# A nanobody interface on louse thioredoxin domain-containing protein 17

The surface that the nanobody covers on thioredoxin domain-containing protein 17 from lice (Phthiraptera) lies mostly near the C-terminal end of the sequence shown. It takes in strand, loop and helix, and mixes many acidic side chains with a few hydrophobic and basic ones.

Target sequence: MVTEVHVDGYDALNELLHSLNPETKLVLYFAGQVNDKGENWCPDCQAAEPIVKEVLEECSKKNFTFIHVSVGSREEWKDPNCKFRTDERFKLTSVPTLIKFHSVERLNDIECQDKENIRMLFEDL

Starting nanobody: EVQLVESGGGVVQPGGSLRLSCAASGSVSSKKKMAWYRQAPGKQRELVALIFGNGAANSADSVKGRFTISRVNAKDTVYLQMNSLRPEDTALYYCYMLQRRGGEASRYWGQGTLVTVSS

The two are predicted to dock like this:
Amino acid sequence: MVTEVHVDGYDALNELLHSLNPETKLVLYFAGQVNDKGENWCPDCQAAEPIVKEVLEECSKKNFTFIHVSVGSREEWKDPNCKFRTDERFKLTSVPTLIKFHSVERLNDIECQDKENIRMLFEDL
Amino acid sequence: EVQLVESGGGVVQPGGSLRLSCAASGSVSSKKKMAWYRQAPGKQRELVALIFGNGAANSADSVKGRFTISRVNAKDTVYLQMNSLRPEDTALYYCYMLQRRGGEASRYWGQGTLVTVSS
């Protein structure tokens, strides 16, 4: 069973990560903030969202935690001092980004729209 | 079934280069992920680099900028180009493949190829 969690912003993510068992298998999905109409300011995030959701539904028999992280507004994201860009654990250069936590495995930007890439990322959890 | 055969290992001086090759044969699917792992004496096996089926590739921070994974699609062969080699890169290097066929995942390991970096 996949445990899905949503957090908004760097501080919330950092607090959540500190509270988790170090042995917890984690995938982090970083995307832009969604407005009141459900629209993501990031077009690639808007395109990737249904694809990521579809693959998660295929994973009902797997055991990992999937954390959907909002990086905030477009302006917050474009700030070169954005902590998601500078933190060694993430070093984000684009959204959307999928990271298998404590692994080399990550998918950036358009790569998150390839369903087989996402399946491969989740398979070895 | 799939077999993975590594080649290209050897002895090289610090600062040198090697190119490892891993050829996959048998019932190989286009829906696959391939990787290089290494294991140094007394250490745990670690992921060095991987490449997804569509060519998305990643390398570990410890080798980023020095090692590049690549693939020749027509041959089901992956390469690890290793530049600026250091003594700490000495290890047995293993090829790994995960593939999906008919909704099922299968995992394969090669026997390894030894890389020794010493003066």
């Amino acid at each position: 069973m996949v445990t899905e969690v949503h957090v908004d912003g760097y501080d919330a993510l950092n607090e959540l990560l500190h509270s988790l068992n170090p042995e917890t298998k984690l995938v982090l999905y970083f995307a832009g903030q969604v407005n009141d109409k459900g629209e993501n300011w990031c077009p690639d995030c808007q395109a990737a969202e249904p694809i990521v959701k579809e693959v998660l539904e295929e994973c009902s028999k797997k055991n990992f935690t999937f954390i959907h992280v909002s990086v905030g507004s477009r302006e917050e994201w474009k700030d070169p001092n954005c902590k998601f860009r500078t933190d060694e654990r993430f070093k984000l250069t684009s959204v959307p980004t999928l990271i298998k936590f404590h692994s080399v495995e990550r998918l950036n930007d358009i790569e998150c729209q390839d369903k087989e890439n996402i399946r491969m990322l989740f398979e070895d959890l | 079934e799939v077999q993975l055969v590594e080649s290209g290992g050897g002895v090289v001086q610090p600062g040198g280069s090697l190119r490892l090759s891993c050829a996959a044969s048998g019932s190989v699917s286009s829906k696959k992920k391939m990787a290089w792992y290494r294991q140094a004496p007394g250490k745990q096996r670690e992921l060095v680099a991987l490449i997804f089926g569509n060519g998305a590739a990643n390398s570990a921070d410890s080798v980023k900028g020095r090692f590049t994974i690549s693939r020749v699609n027509a041959k089901d062969t992956v390469y690890l180009q290793m530049n600026s080699l250091r003594p700490e890169d000495t290890a047995l290097y293993y090829c790994y493949m995960l593939q999906r066929r008919g909704g099922e995942a299968s995992r394969y390991w090669g026997q390894g190829t030894l890389v020794t970096v010493s003066s």

All structures and outcomes here are computed rather than measured, with the effect of each substitution judged from how a structure prediction model scores the interface. Residues are numbered sequentially along each chain, without an antibody numbering scheme.

In the starting complex, CDR2 lies across the target from E105 to L121, while CDR3 gathers around target M120, E123 and D124. From CDR1, binder K33 forms salt bridges with target E105 and D124. Each design is made from the best design so far and compared with it.

## The surroundings of target E105 and M120

F52Y, in CDR2, leaves predicted binding about the same. The phenylalanine rests against target L107, N117, M120 and L121. Tyrosine gives up the contact with L121 but adds a hydrogen bond to target E105, and the gain may offset the loss. The starting nanobody remains the best design so far.

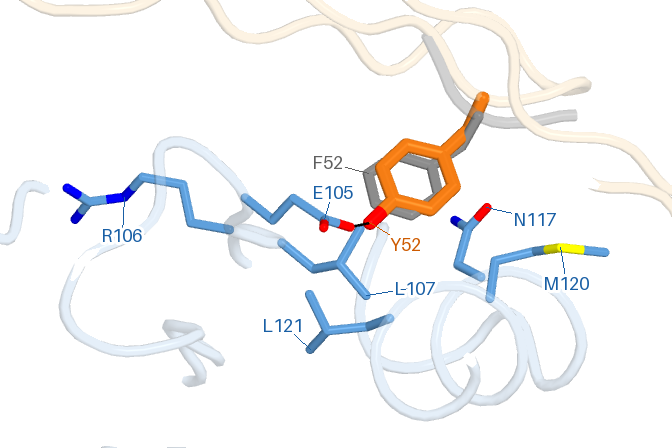
F52Y, with the old side chain in gray, the new one in orange, and target E105, R106, L107, N117, M120 and L121 in blue. Dashes in these pictures mark polar contacts in a single prediction; only those that persist from model to model count as bonds in the text.

Combining L50Q in CDR2 with R100Y in CDR3 is expected to reduce affinity. Glutamine touches target E105 as leucine does. Tyrosine stays against target M120 and removes a positive charge from beside target R119, but it trades the arginine's salt bridge to E123 for a hydrogen bond. Binder K33 also loses its hydrogen bond to the M120 backbone. Either substitution could be responsible, and neither is kept.

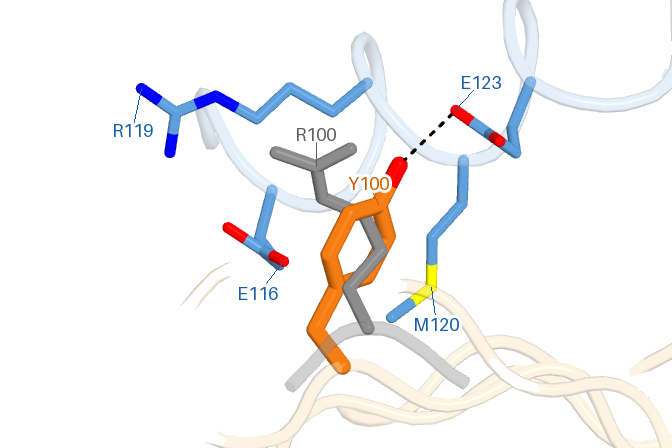
R100Y beside target E116, R119, M120 and E123.

K33R, in CDR1, gives a far poorer predicted binder. Arginine preserves the salt bridges to target E105 and D124, but lacks the lysine's packing against M120 and its hydrogen bond to that residue's backbone. Binder N54 also loses its hydrogen bonds to target D114 and N117. Since the charge is unchanged, the broader guanidinium group probably fits this site less well. Lysine stays.

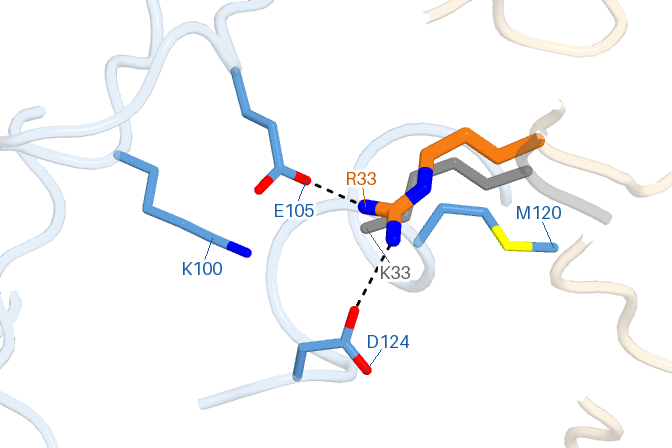
K33R among target K100, E105, M120 and D124.

## The target's acidic tail and the loop around V104

Y96W, at the base of CDR3, is predicted to strengthen binding. The tyrosine donates a hydrogen bond to target D124, which tryptophan only grazes. Binder F52 gains contact with target E105 and loses it with N117, while binder R100 settles against target E123 and binder R107 loses its salt bridge and hydrogen bond there. These exchanges do not readily explain the improvement. W96 is carried forward.

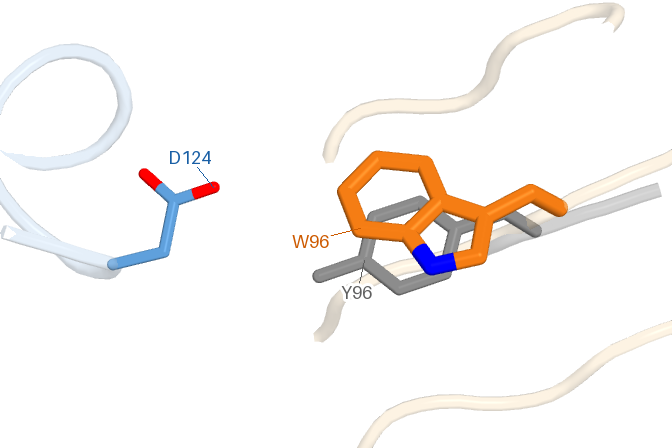
Y96W next to target D124.

With N58L in CDR2 and R107W in CDR3, the nanobody is much less likely to bind, by the model. Leucine touches target V104 but cannot reproduce the asparagine's hydrogen bond to the backbone of target R106. Tryptophan lies against target E123, whereas the arginine only skims D124. The whole binder shifts, and its F52 loses contact with target M120 while its K33 loses the backbone hydrogen bond there. The damage cannot be assigned to one substitution, and both are dropped.

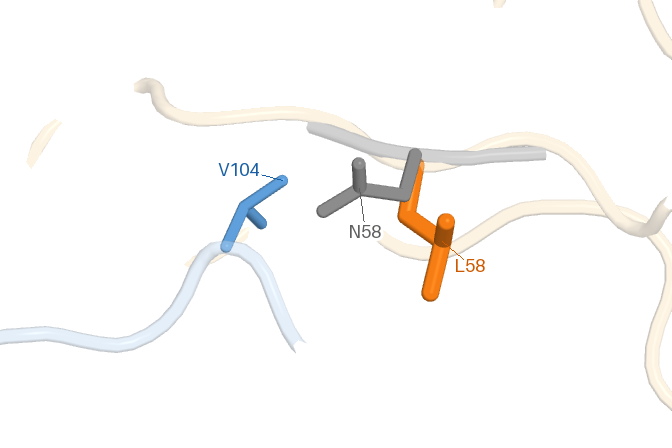
N58L near target V104, with the old binder superimposed on the new pose.

L50F, in CDR2, is predicted to weaken binding greatly. Leucine sits against target E105, and phenylalanine keeps that contact while also reaching V104. No lost contact accounts for the result, although the rigid ring may be too bulky for the space beside this loop. Leucine is retained.

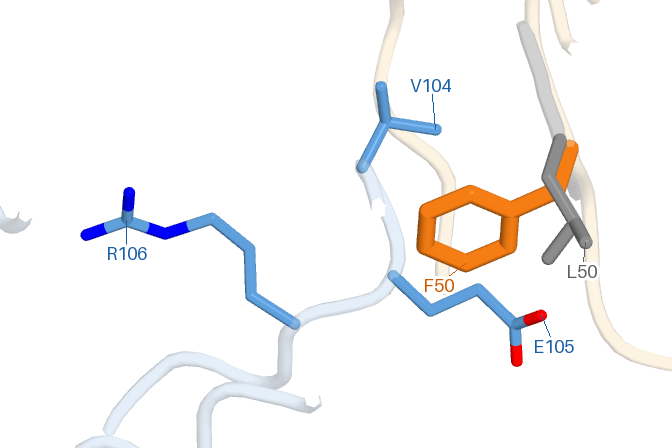
L50F facing target V104, E105 and R106.

## The helical face and its borders

The CDR1 substitution K32R is inferior by the score. Lysine and arginine alike make only glancing contact with target M120, so the position itself offers little explanation. Binder L98 does lose its packing against M120, which suggests an indirect effect. The best design so far still carries Y96W alone.

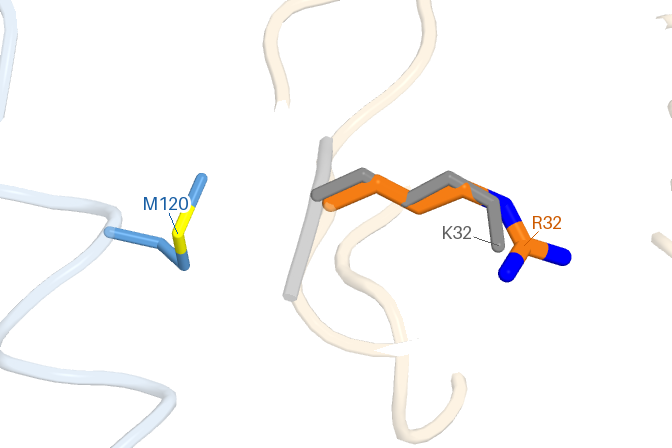
K32R near target M120.

Together, A56V in CDR2 and A105K in CDR3 are expected to enhance affinity. Valine meets target E111, as alanine does, with a larger nonpolar surface. Lysine maintains the contact with target E123 and adds a hydrogen bond to its backbone, despite approaching the like charge of target K62. Binder N58 also gains contact with target V104. Fuller packing, the new hydrogen bond or both may contribute, and the pair joins W96 in the best design so far.

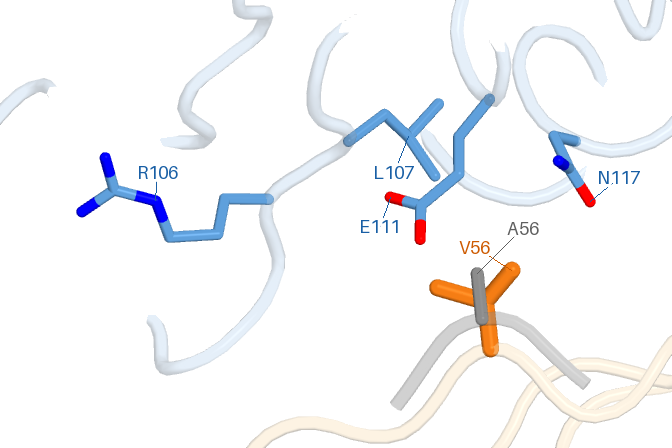
A56V with target R106, L107, E111 and N117.

A design bearing L50Y in CDR2 and L98Y in CDR3 is a much poorer predicted binder. Y50 adds contact with target V104 and a hydrogen bond to the R106 backbone. Y98 forms a hydrogen bond with target E123 but gives up the leucine's contacts with M120 and D124. Binder F52 also parts from target E105 and L107, and binder N54 loses its bond to D114. The new hydrogen bonds apparently cannot repay the disturbed packing, so both leucines stay.

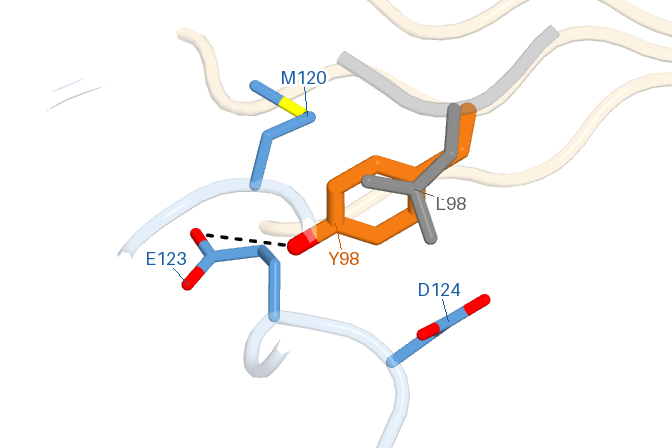
L98Y beside target M120, E123 and D124.

## CDR2 and the surface from V104 to N117

N54E with N58S is far inferior by the score. Binder N54 forms hydrogen bonds with target D114 and N117, whereas glutamate puts a negative charge beside D114 and holds N117 through a backbone hydrogen bond. At binder position 58, serine bonds to the backbone of target V104 instead of R106. Charge repulsion is a plausible cause, but its effect cannot be separated from that of the serine. Neither substitution is adopted.

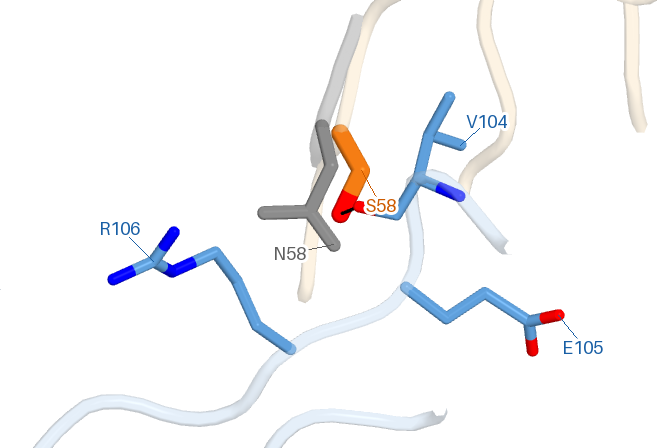
N58S alongside target V104, E105 and R106.

G53R makes the nanobody more likely to bind, by the model. Glycine has no lasting contact with the target, while arginine forms a salt bridge with target D114, lies against E116 and donates a hydrogen bond to N117. Framework residue L47 also gains contact with target S103. A long, positive side chain seems well suited to this acidic patch, and R53 becomes part of the best design so far.

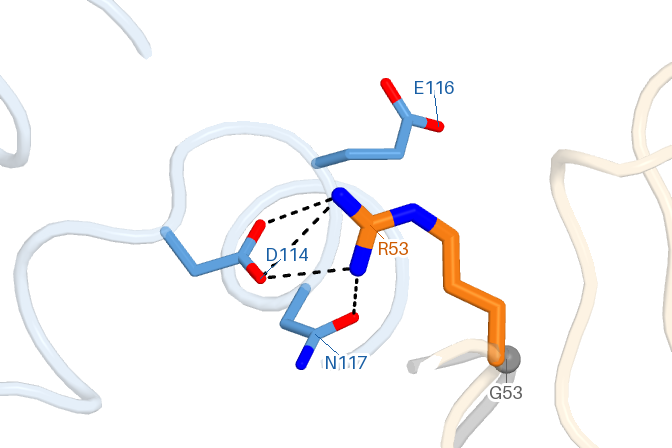
G53R with target D114, E116 and N117.

L50E is expected to reduce affinity sharply. The leucine rests against target E105, but with glutamate the model cannot place the binder reliably, so no new contacts can be described. Repulsion between neighbouring carboxylates is a reasonable inference. The substitution is discarded.

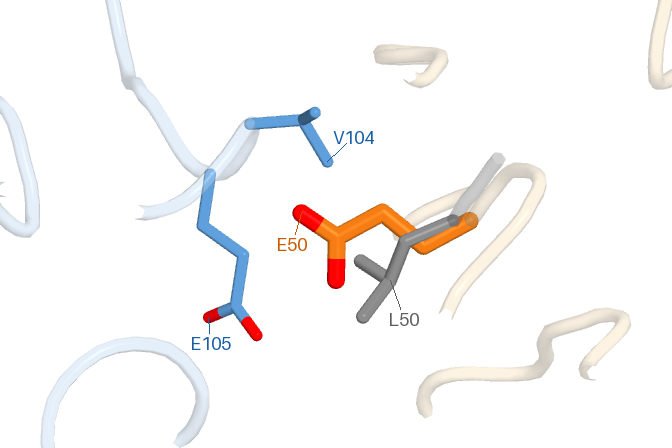
L50E with target V104 and E105.

N54Y is predicted to weaken binding. The asparagine's hydrogen bonds to target D114 and N117 give way to a faint contact between tyrosine and D114. Binder R53 now holds N117 through a backbone hydrogen bond, binder K33 loses its packing against target E105, and binder L47 leaves S103. A compact amide that can both donate and accept hydrogen bonds appears to fit better here, and N54 is kept.

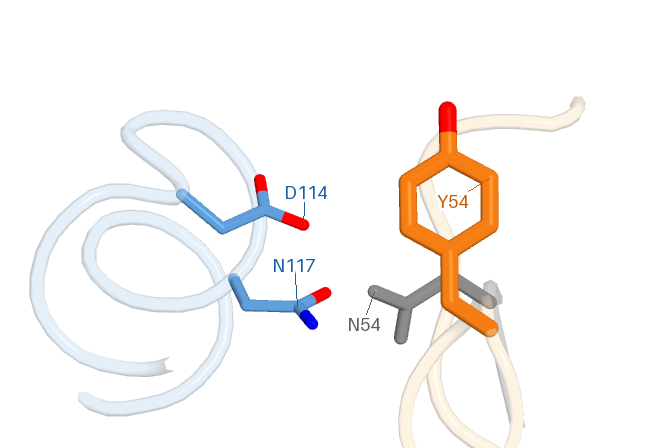
N54Y next to target D114 and N117.

Pairing N54D with the reversion V56A yields a far poorer predicted binder. Aspartate retains the hydrogen bond to target N117, but replaces the one to D114 with a close approach of like charges, and binder R53 loses its hydrogen bond to N117. Alanine still touches target E111. The result echoes the design containing N54E and suggests that acid is unwelcome beside D114, although neither acidic substitution is tested alone. N54 and V56 both remain.

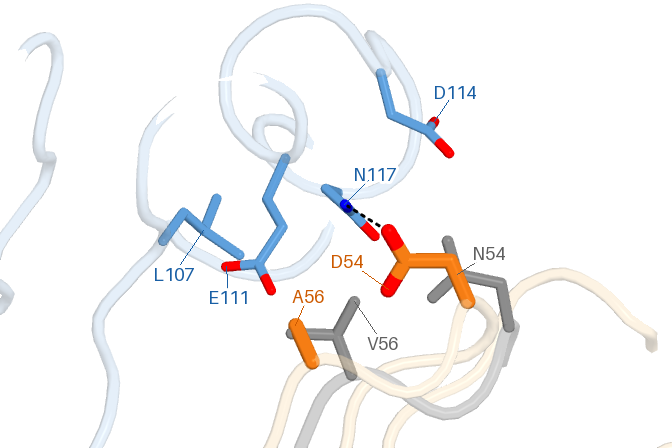
N54D and V56A with target L107, E111, D114 and N117.

F52R leaves the nanobody much less likely to bind, by the model. Phenylalanine spans target E105, L107, N117, M120 and L121. Arginine forms a salt bridge with E105 but otherwise keeps only M120, from which binder K33 now separates. Binder R53 gains salt bridges to target E116 and E123, yet the added ion pairs seem unable to replace an aromatic ring on this hydrophobic patch. Phenylalanine is retained.

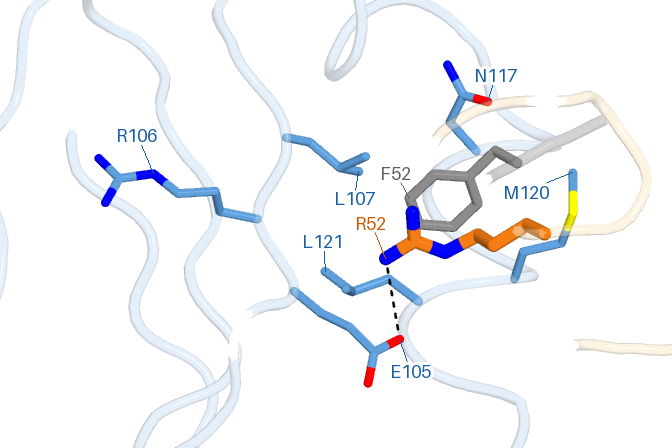
F52R among target E105, R106, L107, N117, M120 and L121.

## The interface as a whole

The best design overall carries G53R, A56V, Y96W and A105K, and is predicted to bind far more strongly than the starting nanobody, with a confidently modelled interface.

Final nanobody: EVQLVESGGGVVQPGGSLRLSCAASGSVSSKKKMAWYRQAPGKQRELVALIFRNGVANSADSVKGRFTISRVNAKDTVYLQMNSLRPEDTALYYCWMLQRRGGEKSRYWGQGTLVTVSS

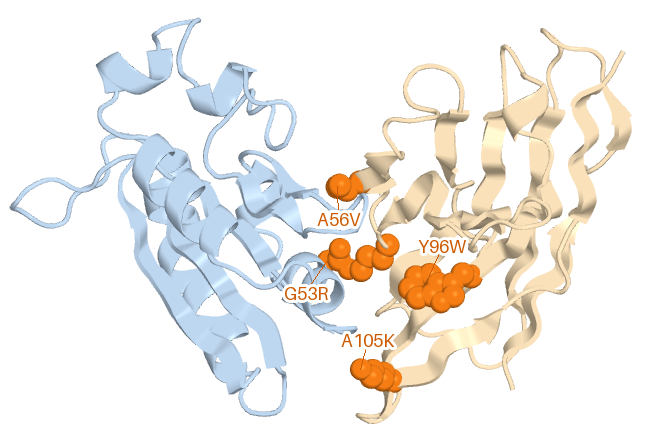
The final complex, with the target in pale blue, the binder in pale orange and the side chains that differ from the start as orange spheres.

The predictions favor a binder that covers the target's hydrophobic patch at L107, M120 and L121 and meets the surrounding acids with well-placed positive charges. On the binder, this means an aromatic ring at position 52, lysine rather than arginine at 33, and arginine at 53 facing target D114. Leucine is preferred at 50, and asparagine at 54 for its hydrogen bonds. Tryptophan at 96 and lysine at 32 are favored for unclear reasons. V56 and K105 are supported as a pair, and the case for keeping N58, L98 and R100 also rests on paired substitutions.

The predictions disfavor aromatic or acidic side chains at binder position 50, tyrosine and probably acids at 54, and arginine at 52. Across this surface, they favor new polar contacts that leave the packing around target M120 and the hydrogen bonds to D114 and N117 intact.